Designing a minibinder for UPF0637 protein B4135_2795

Our target is UPF0637 protein B4135_2795 from Bacillales, or possibly one domain of it.

Target sequence: MEFQGFADEDFEVFHIGGLEKRMEGIRARIQPKFRALGEKLAPRLSHMTGEEMFLHIAKHARRKVNPPADTWLALSVDKRGYKKMPHFQVGLFDDRVFIWLAYINELENKRRFGEKLLENLKMIKETVPGDFVVSADHTKKEGTFLREADLQKMLERFVGVKKEEFLLGKYIHRGDPVLHKGKELEKIIVETFETLVPVYRASFS

Starting binder: GEAEHQRLFKELVEELRRAPSVSEEVGVEATAYLIEIGELWRAGEITQAEANRRMREVVASVLRIEAILNGV

Here is the predicted structure of the unmutated complex.
Amino acid sequence: MEFQGFADEDFEVFHIGGLEKRMEGIRARIQPKFRALGEKLAPRLSHMTGEEMFLHIAKHARRKVNPPADTWLALSVDKRGYKKMPHFQVGLFDDRVFIWLAYINELENKRRFGEKLLENLKMIKETVPGDFVVSADHTKKEGTFLREADLQKMLERFVGVKKEEFLLGKYIHRGDPVLHKGKELEKIIVETFETLVPVYRASFS
Amino acid sequence: GEAEHQRLFKELVEELRRAPSVSEEVGVEATAYLIEIGELWRAGEITQAEANRRMREVVASVLRIEAILNGV
Repeated sequence: MEFQGFADEDFEVFHIGGLEKRMEGIRARIQPKFRALGEKLAPRLSHMTGEEMFLHIAKHARRKVNPPADTWLALSVDKRGYKKMPHFQVGLFDDRVFIWLAYINELENKRRFGEKLLENLKMIKETVPGDFVVSADHTKKEGTFLREADLQKMLERFVGVKKEEFLLGKYIHRGDPVLHKGKELEKIIVETFETLVPVYRASFS
Repeated sequence: GEAEHQRLFKELVEELRRAPSVSEEVGVEATAYLIEIGELWRAGEITQAEANRRMREVVASVLRIEAILNGV
């Protein structure tokens, strides 16, 4: 299946009430698009990093009551899952696409990864454009432009506070015409990952 | 096992990346073939020795052909 981008109706899935019905919408409308996109992204990210990247699609399997407010694909070196390793994401909230390099709270060796990121603050600020977004909580839409963030304090909190996370990437807001242009959107995602790969690599050093 | 596969994968992708005659797009296509071979191995359809052999052949062939085509 060729990836054609995201339609307005894909974002409307997150307005469907009820866990079962929303998951039907996610599985029918969004997950096939994630498979098509992920099949393109996995070999490219593998080539960029030199590491084999495995595609994962968020299943939301532990939800019993509350329907999910977002959904995503993840690319990780871990074929069994993505949460315990640094990983890359593309996903949707009801009002935006997000593109992340993600270090979430389930990350194994979180302190070590955070310390490596702190050692590389200068490189991160020199490599990553200031209009990229940072977030400490993957479940929330709120993010800060990198140029406005206290990155040192954020990463110190990431190292020192168990539930703190670190996500770095971009939003593309609903209504942006690029979302309907599969090839152009794919190119933006690839370029975003290319910008973030040095940060990813530095965190393993 | 998996660790051996990942060491070979990394080595071969770095060869593709370093080769001046191999464009990014050709390198990505070759990487996709390496991934497919790994899928066959993990599915039990071929042995690891056969997967390794095929992966090395893919990269050697790409390097040889692209050197000829691009005059390097």

All the structures and binding outcomes here are computed predictions, and none comes from an experiment.

We begin with the binder's E11R variant, and the predicted verdict is a badly impaired binder. Position 11, in helix 1, has no stable contact with the target as either glutamate or arginine, so the contacts leave this loss unexplained. The starting design remains the current lead.

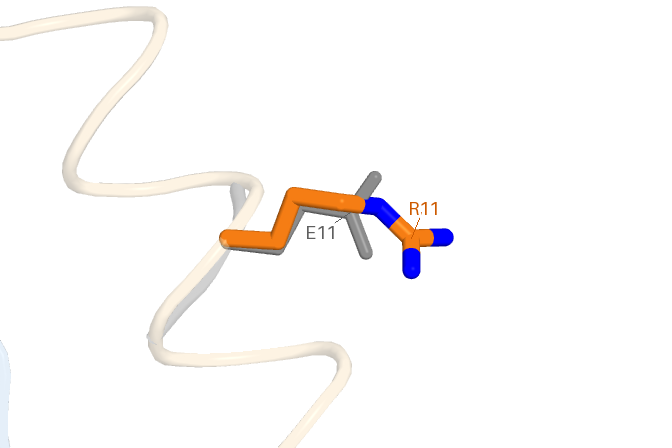
E11R, with no target residue near enough to draw; in close-ups the old side chain is gray, the new one orange and target residues blue. Each close-up shows one of several predicted models, with close polar atoms joined by dashes; the text follows the consensus of the predictions, so the two can differ.

If we make G27Y, the binder is predicted to bind far worse. This helix 2 glycine just grazes the target's H47, and with tyrosine there is no reliable docked structure. Glycine has no side chain, so a plausible reading is that the helices sit too close here to admit a ring.

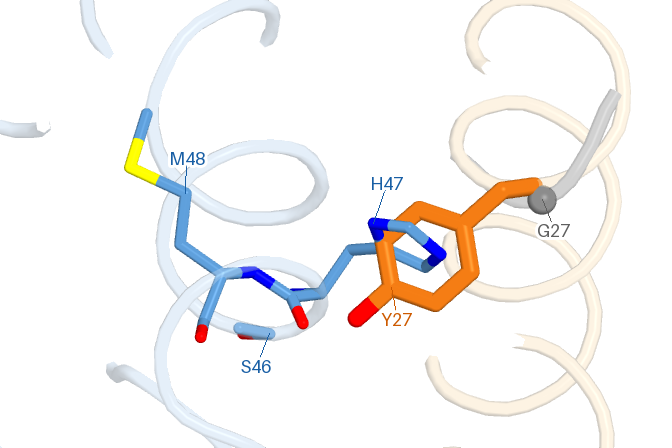
G27Y overlaid on the earlier pose, with target S46, H47 and M48.

The F9D variant should, by prediction, bind much less tightly than the current lead. F9, in helix 1, rests against the target's S46, E51 and E52, while the aspartate variant cannot be placed with confidence. We have probably lost a broad packing surface and pushed a negative charge toward two glutamates.

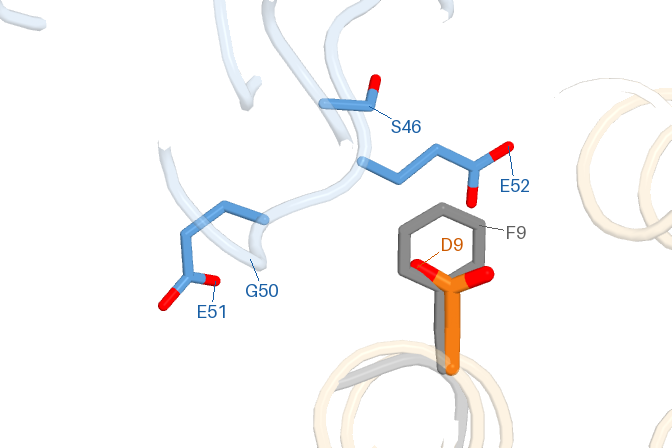
F9D overlaid on the earlier pose, with target S46, G50, E51 and E52.

Now we alter helix 2 by I35F, and the modelled grip loosens greatly. I35 packs against the target's P43, but phenylalanine yields no trustworthy complex. Both side chains are hydrophobic, so the difficulty is more likely the size and shape of the ring.

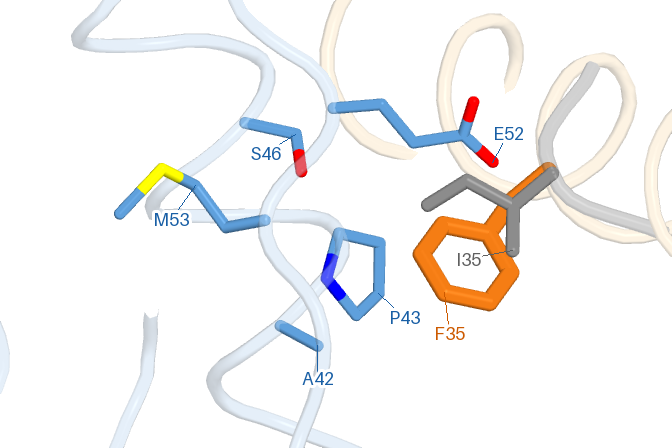
I35F with target A42, P43, S46, E52 and M53.

Under E14H and Y33D together, predicted affinity falls steeply. Position 14, in helix 1, makes no lasting target contact before or after. Y33, in helix 2, has none either, but D33 forms a salt bridge with the target's R80, and the binder sits in a different pose. A new salt bridge, then, does not guarantee a better design, though we cannot divide the blame between the substitutions.

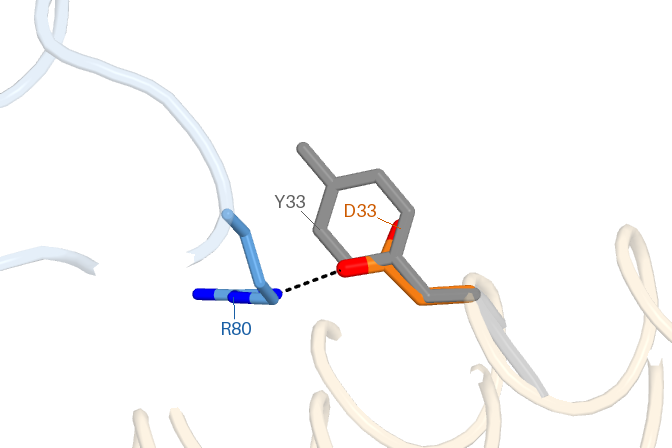
Y33D with target R80, the old binder overlaid on the new pose.

Next comes A32G, and the computed verdict is an impaired binder. This helix 2 alanine lies against the target's P43, which glycine hardly reaches. Even one methyl group seems to be useful packing, and glycine may also make the helix less stable.

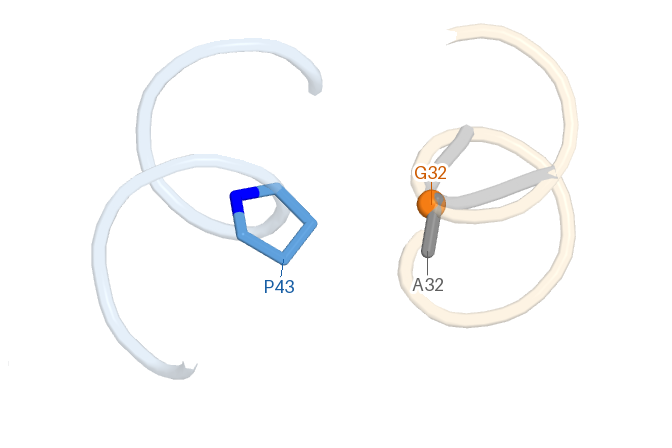
A32G with target P43.

If we make R17G and R42A, the binder is expected to bind far worse. R17, in helix 1, hydrogen-bonds to the backbone of the target's H47 and M48 and packs against H47, despite the like charge of target R201 nearby. R42, in helix 2, forms a salt bridge with target E52 and leans on F54 and K79. Arginine offers both a long packing surface and a charged tip that donates hydrogen bonds. With both gone, no convincing pose emerges, but their separate costs are unknown.

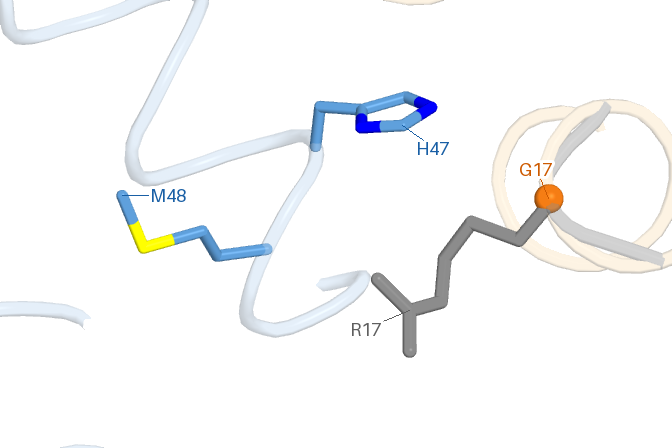
R17G overlaid on the earlier pose, with target H47 and M48.

The I35V variant should bind less tightly than the current lead in the model. Valine, one carbon shorter, gives up the packing on target P43 and only brushes E52. The binder's V28 loses its own contact with P43 too. Taken with the phenylalanine result, this suggests that position 35 needs a close fit, which isoleucine supplies.

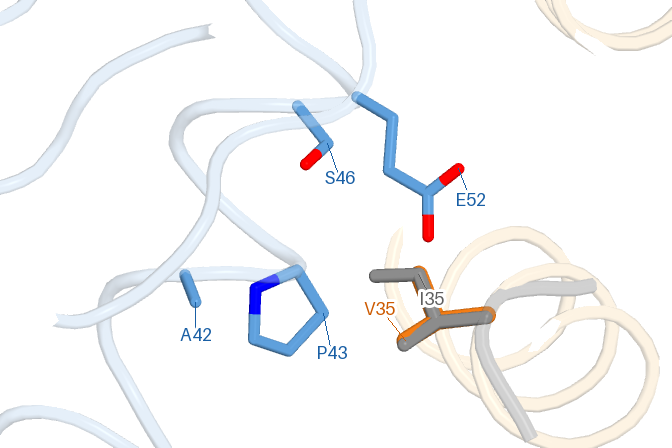
I35V with target A42, P43, S46 and E52.

We alter helix 1 by E14M, and the predicted grip tightens. The glutamate has no persistent target contact, whereas methionine lightly touches the target's G50. A flexible, nonpolar side chain may suit this edge of the interface, although so faint a contact is only a partial explanation. This design becomes the current lead, and we carry M14 forward.

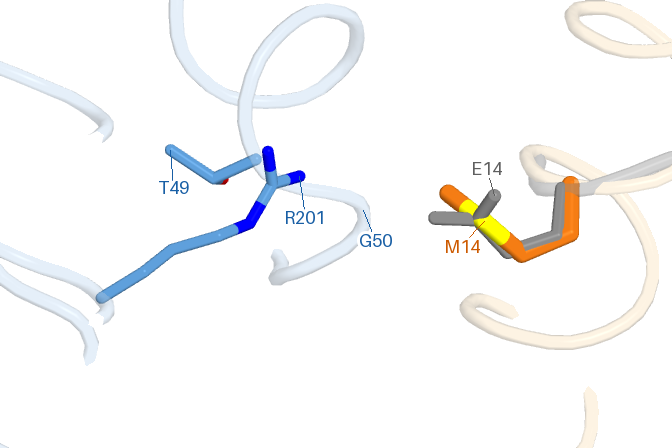
E14M with target T49, G50 and R201.

Under E2D and F9G, both in helix 1, computed affinity drops sharply. The binder's E2 sits near the like-charged target E52, and aspartate keeps that charge. Glycine removes the ring that covers target S46, E51 and E52, and no dependable pose remains. Losing F9 is the likelier cause, given F9D, but this pair cannot establish it.

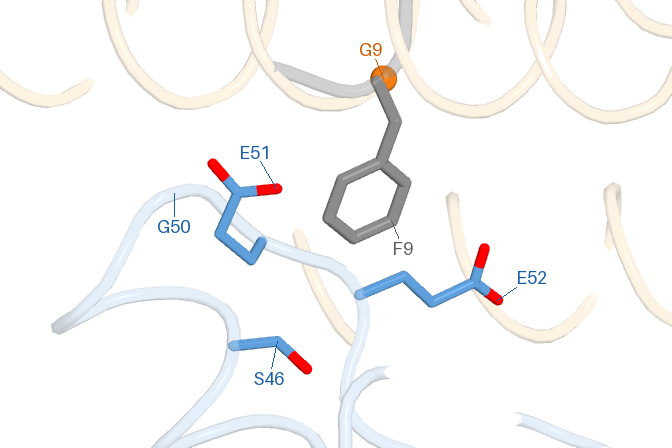
F9G overlaid on the earlier pose, with target S46, G50, E51 and E52.

For E11R with M14R, the predicted verdict is an impaired binder. Position 11 still has no regular target contact, and R14 loses methionine's light touch on target G50. The binder's H5 also loses a hydrogen bond to target E52. Since E11R fares badly alone, we cannot pin this on M14R.

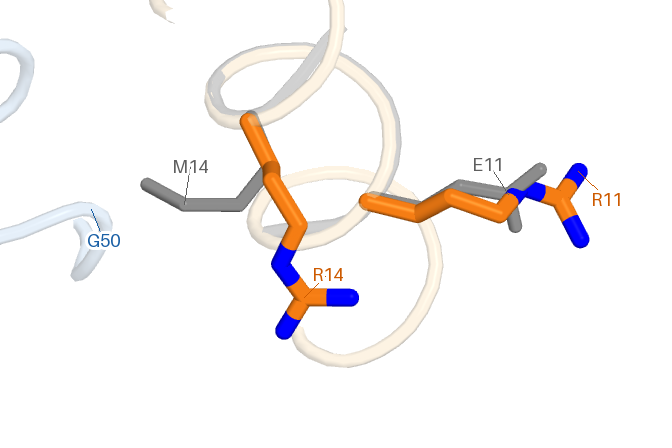
M14R and E11R with target G50.

If we make E2L and E24Q, the model expects far worse binding. Each removes a binder charge from beside a like charge on the target: E2 is near E52, and E24, in helix 2, is near E194. That sounds helpful, but in the current lead E24 also forms a salt bridge with target R44, which neutral glutamine cannot do. The variant has no credible pose, and either substitution could be responsible.

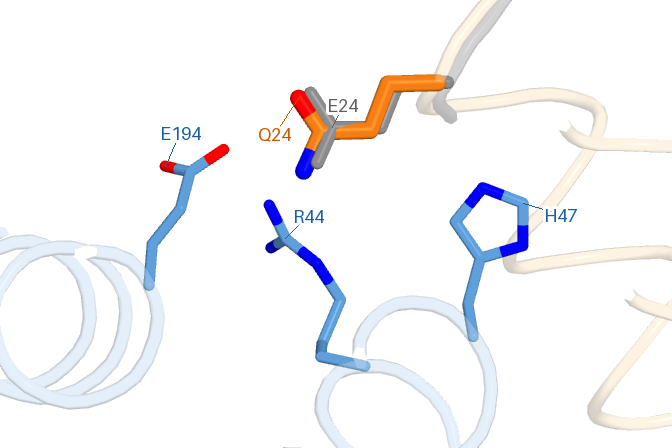
E24Q with target R44, H47 and E194.

The V58H variant is predicted to bind much less tightly than the current lead. V58, in helix 3, makes no consistent contact with the target, yet histidine leaves the docking uncertain. Perhaps a larger, polar ring disturbs the binder's own fold; the interface contacts cannot tell us.

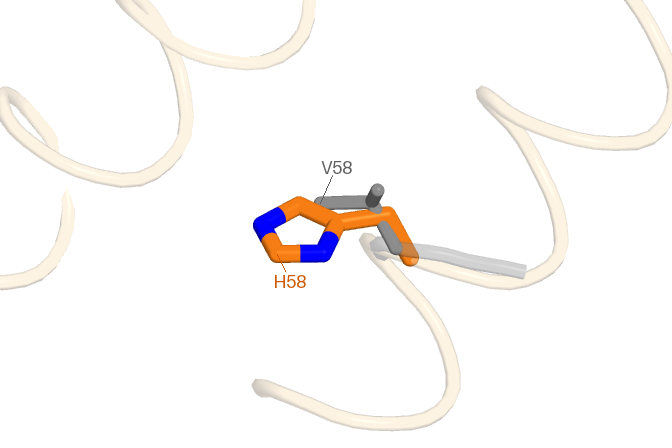
V58H, with no target residue near enough to draw.

We alter the current lead by E11R alone, now with M14 present, and the computed grip loosens greatly. E11 again has no stable target contact, and this time the arginine variant has no reliable pose. Reversing the charge might upset interactions within the binder, but that is conjecture.

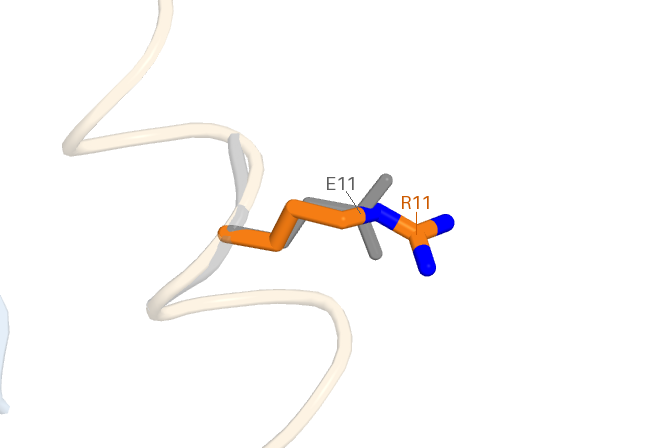
E11R overlaid on the earlier pose, with no target residue near enough to draw.

Under K10N and G27L, predicted affinity goes far down. K10, in helix 1, forms a salt bridge with target E51, which short, neutral asparagine cannot replace. Leucine adds bulk where G27 skims target H47, much as tyrosine does. The complex can no longer be modelled with confidence, and either change might account for that.

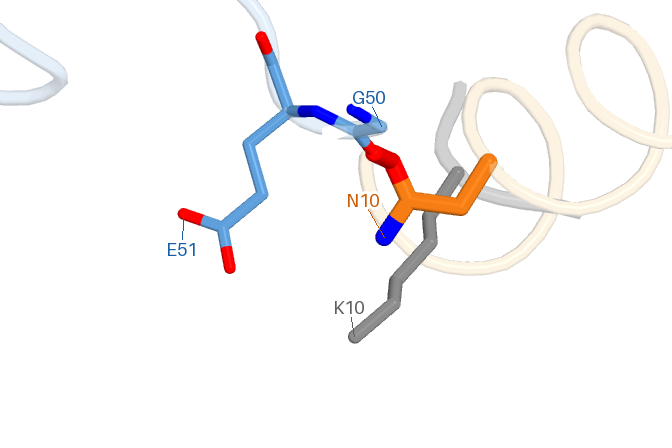
K10N with target G50 and E51.

For R56E with S61E, the computed verdict is an improved binder. Both positions lie in helix 3, and neither has a steady target contact before or after, so the contacts do not explain the gain. The pair makes the binder more negative, which might help through long-range electrostatics or helix stability. We cannot credit either alone, and both join M14 in the current lead.

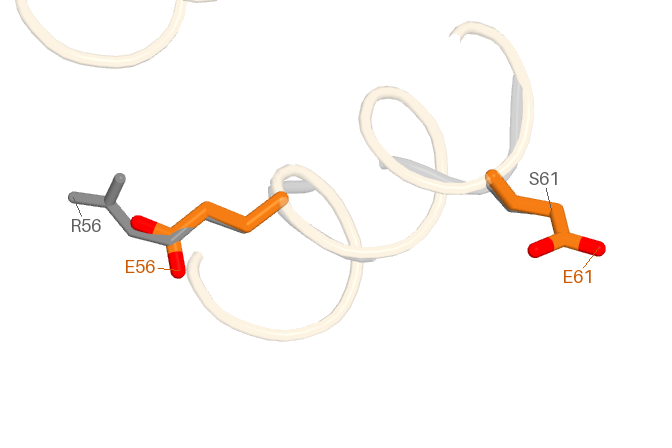
R56E and S61E, with no target residue near enough to draw.

If we make V28D and R42Q, both in helix 2, the binder is predicted to bind far worse. V28 nestles against the target's P43, R44 and H47, where aspartate would probably pay a price for burying its charge. Glutamine lacks the charge for R42's salt bridge to target E52 and has less length to lay against F54 and K79. We get no convincing pose, and the two effects cannot be separated.

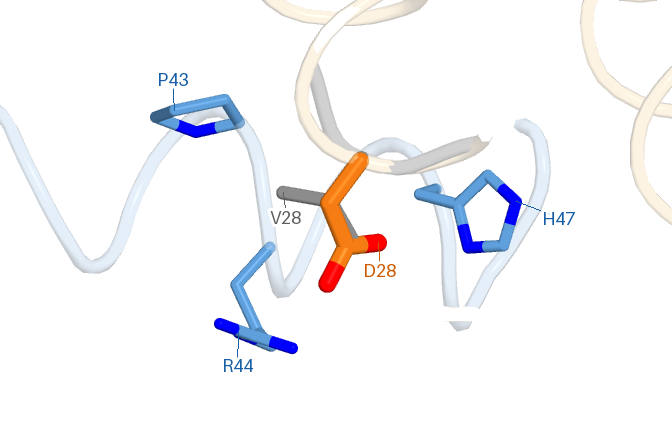
V28D overlaid on the earlier pose, with target P43, R44 and H47.

The best design overall carries E14M, R56E and S61E. It is predicted to bind far better than the starting design, and its interface is modelled with confidence.

Final binder: GEAEHQRLFKELVMELRRAPSVSEEVGVEATAYLIEIGELWRAGEITQAEANRRMEEVVAEVLRIEAILNGV

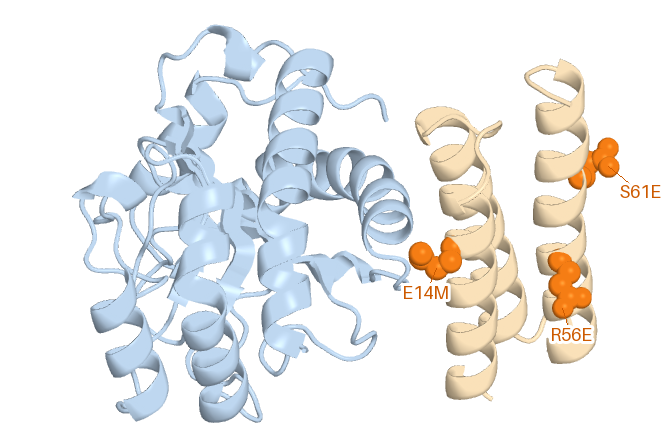
The final complex, with the target pale blue, the binder pale orange and side chains that differ from the start as orange spheres.

So what does this target want? The predictions favor close packing around its P43, S46 and H47, supplied by the binder's V28, T31, A32 and I35 in helix 2, alongside F9 and V13 in helix 1. They favor an aromatic ring at 9, a methyl group at 32, isoleucine at 35 and, apparently, no side chain at 27.

Around that packing, the favored design keeps polar partners for the target: binder Q6 and R42 for E52, K10 for E51, E25 for R44, and R17 for the backbone of H47 and M48. These are either untested or changed only in pairs, so their individual worth is less certain.

Beyond the main contacts, the predictions favor methionine at binder position 14 and glutamates at 56 and 61 together. They argue against arginine at 11, histidine at 58, bulk at 27, a larger or smaller side chain at 35, and acidic residues in place of the hydrophobic ones that pack against the target.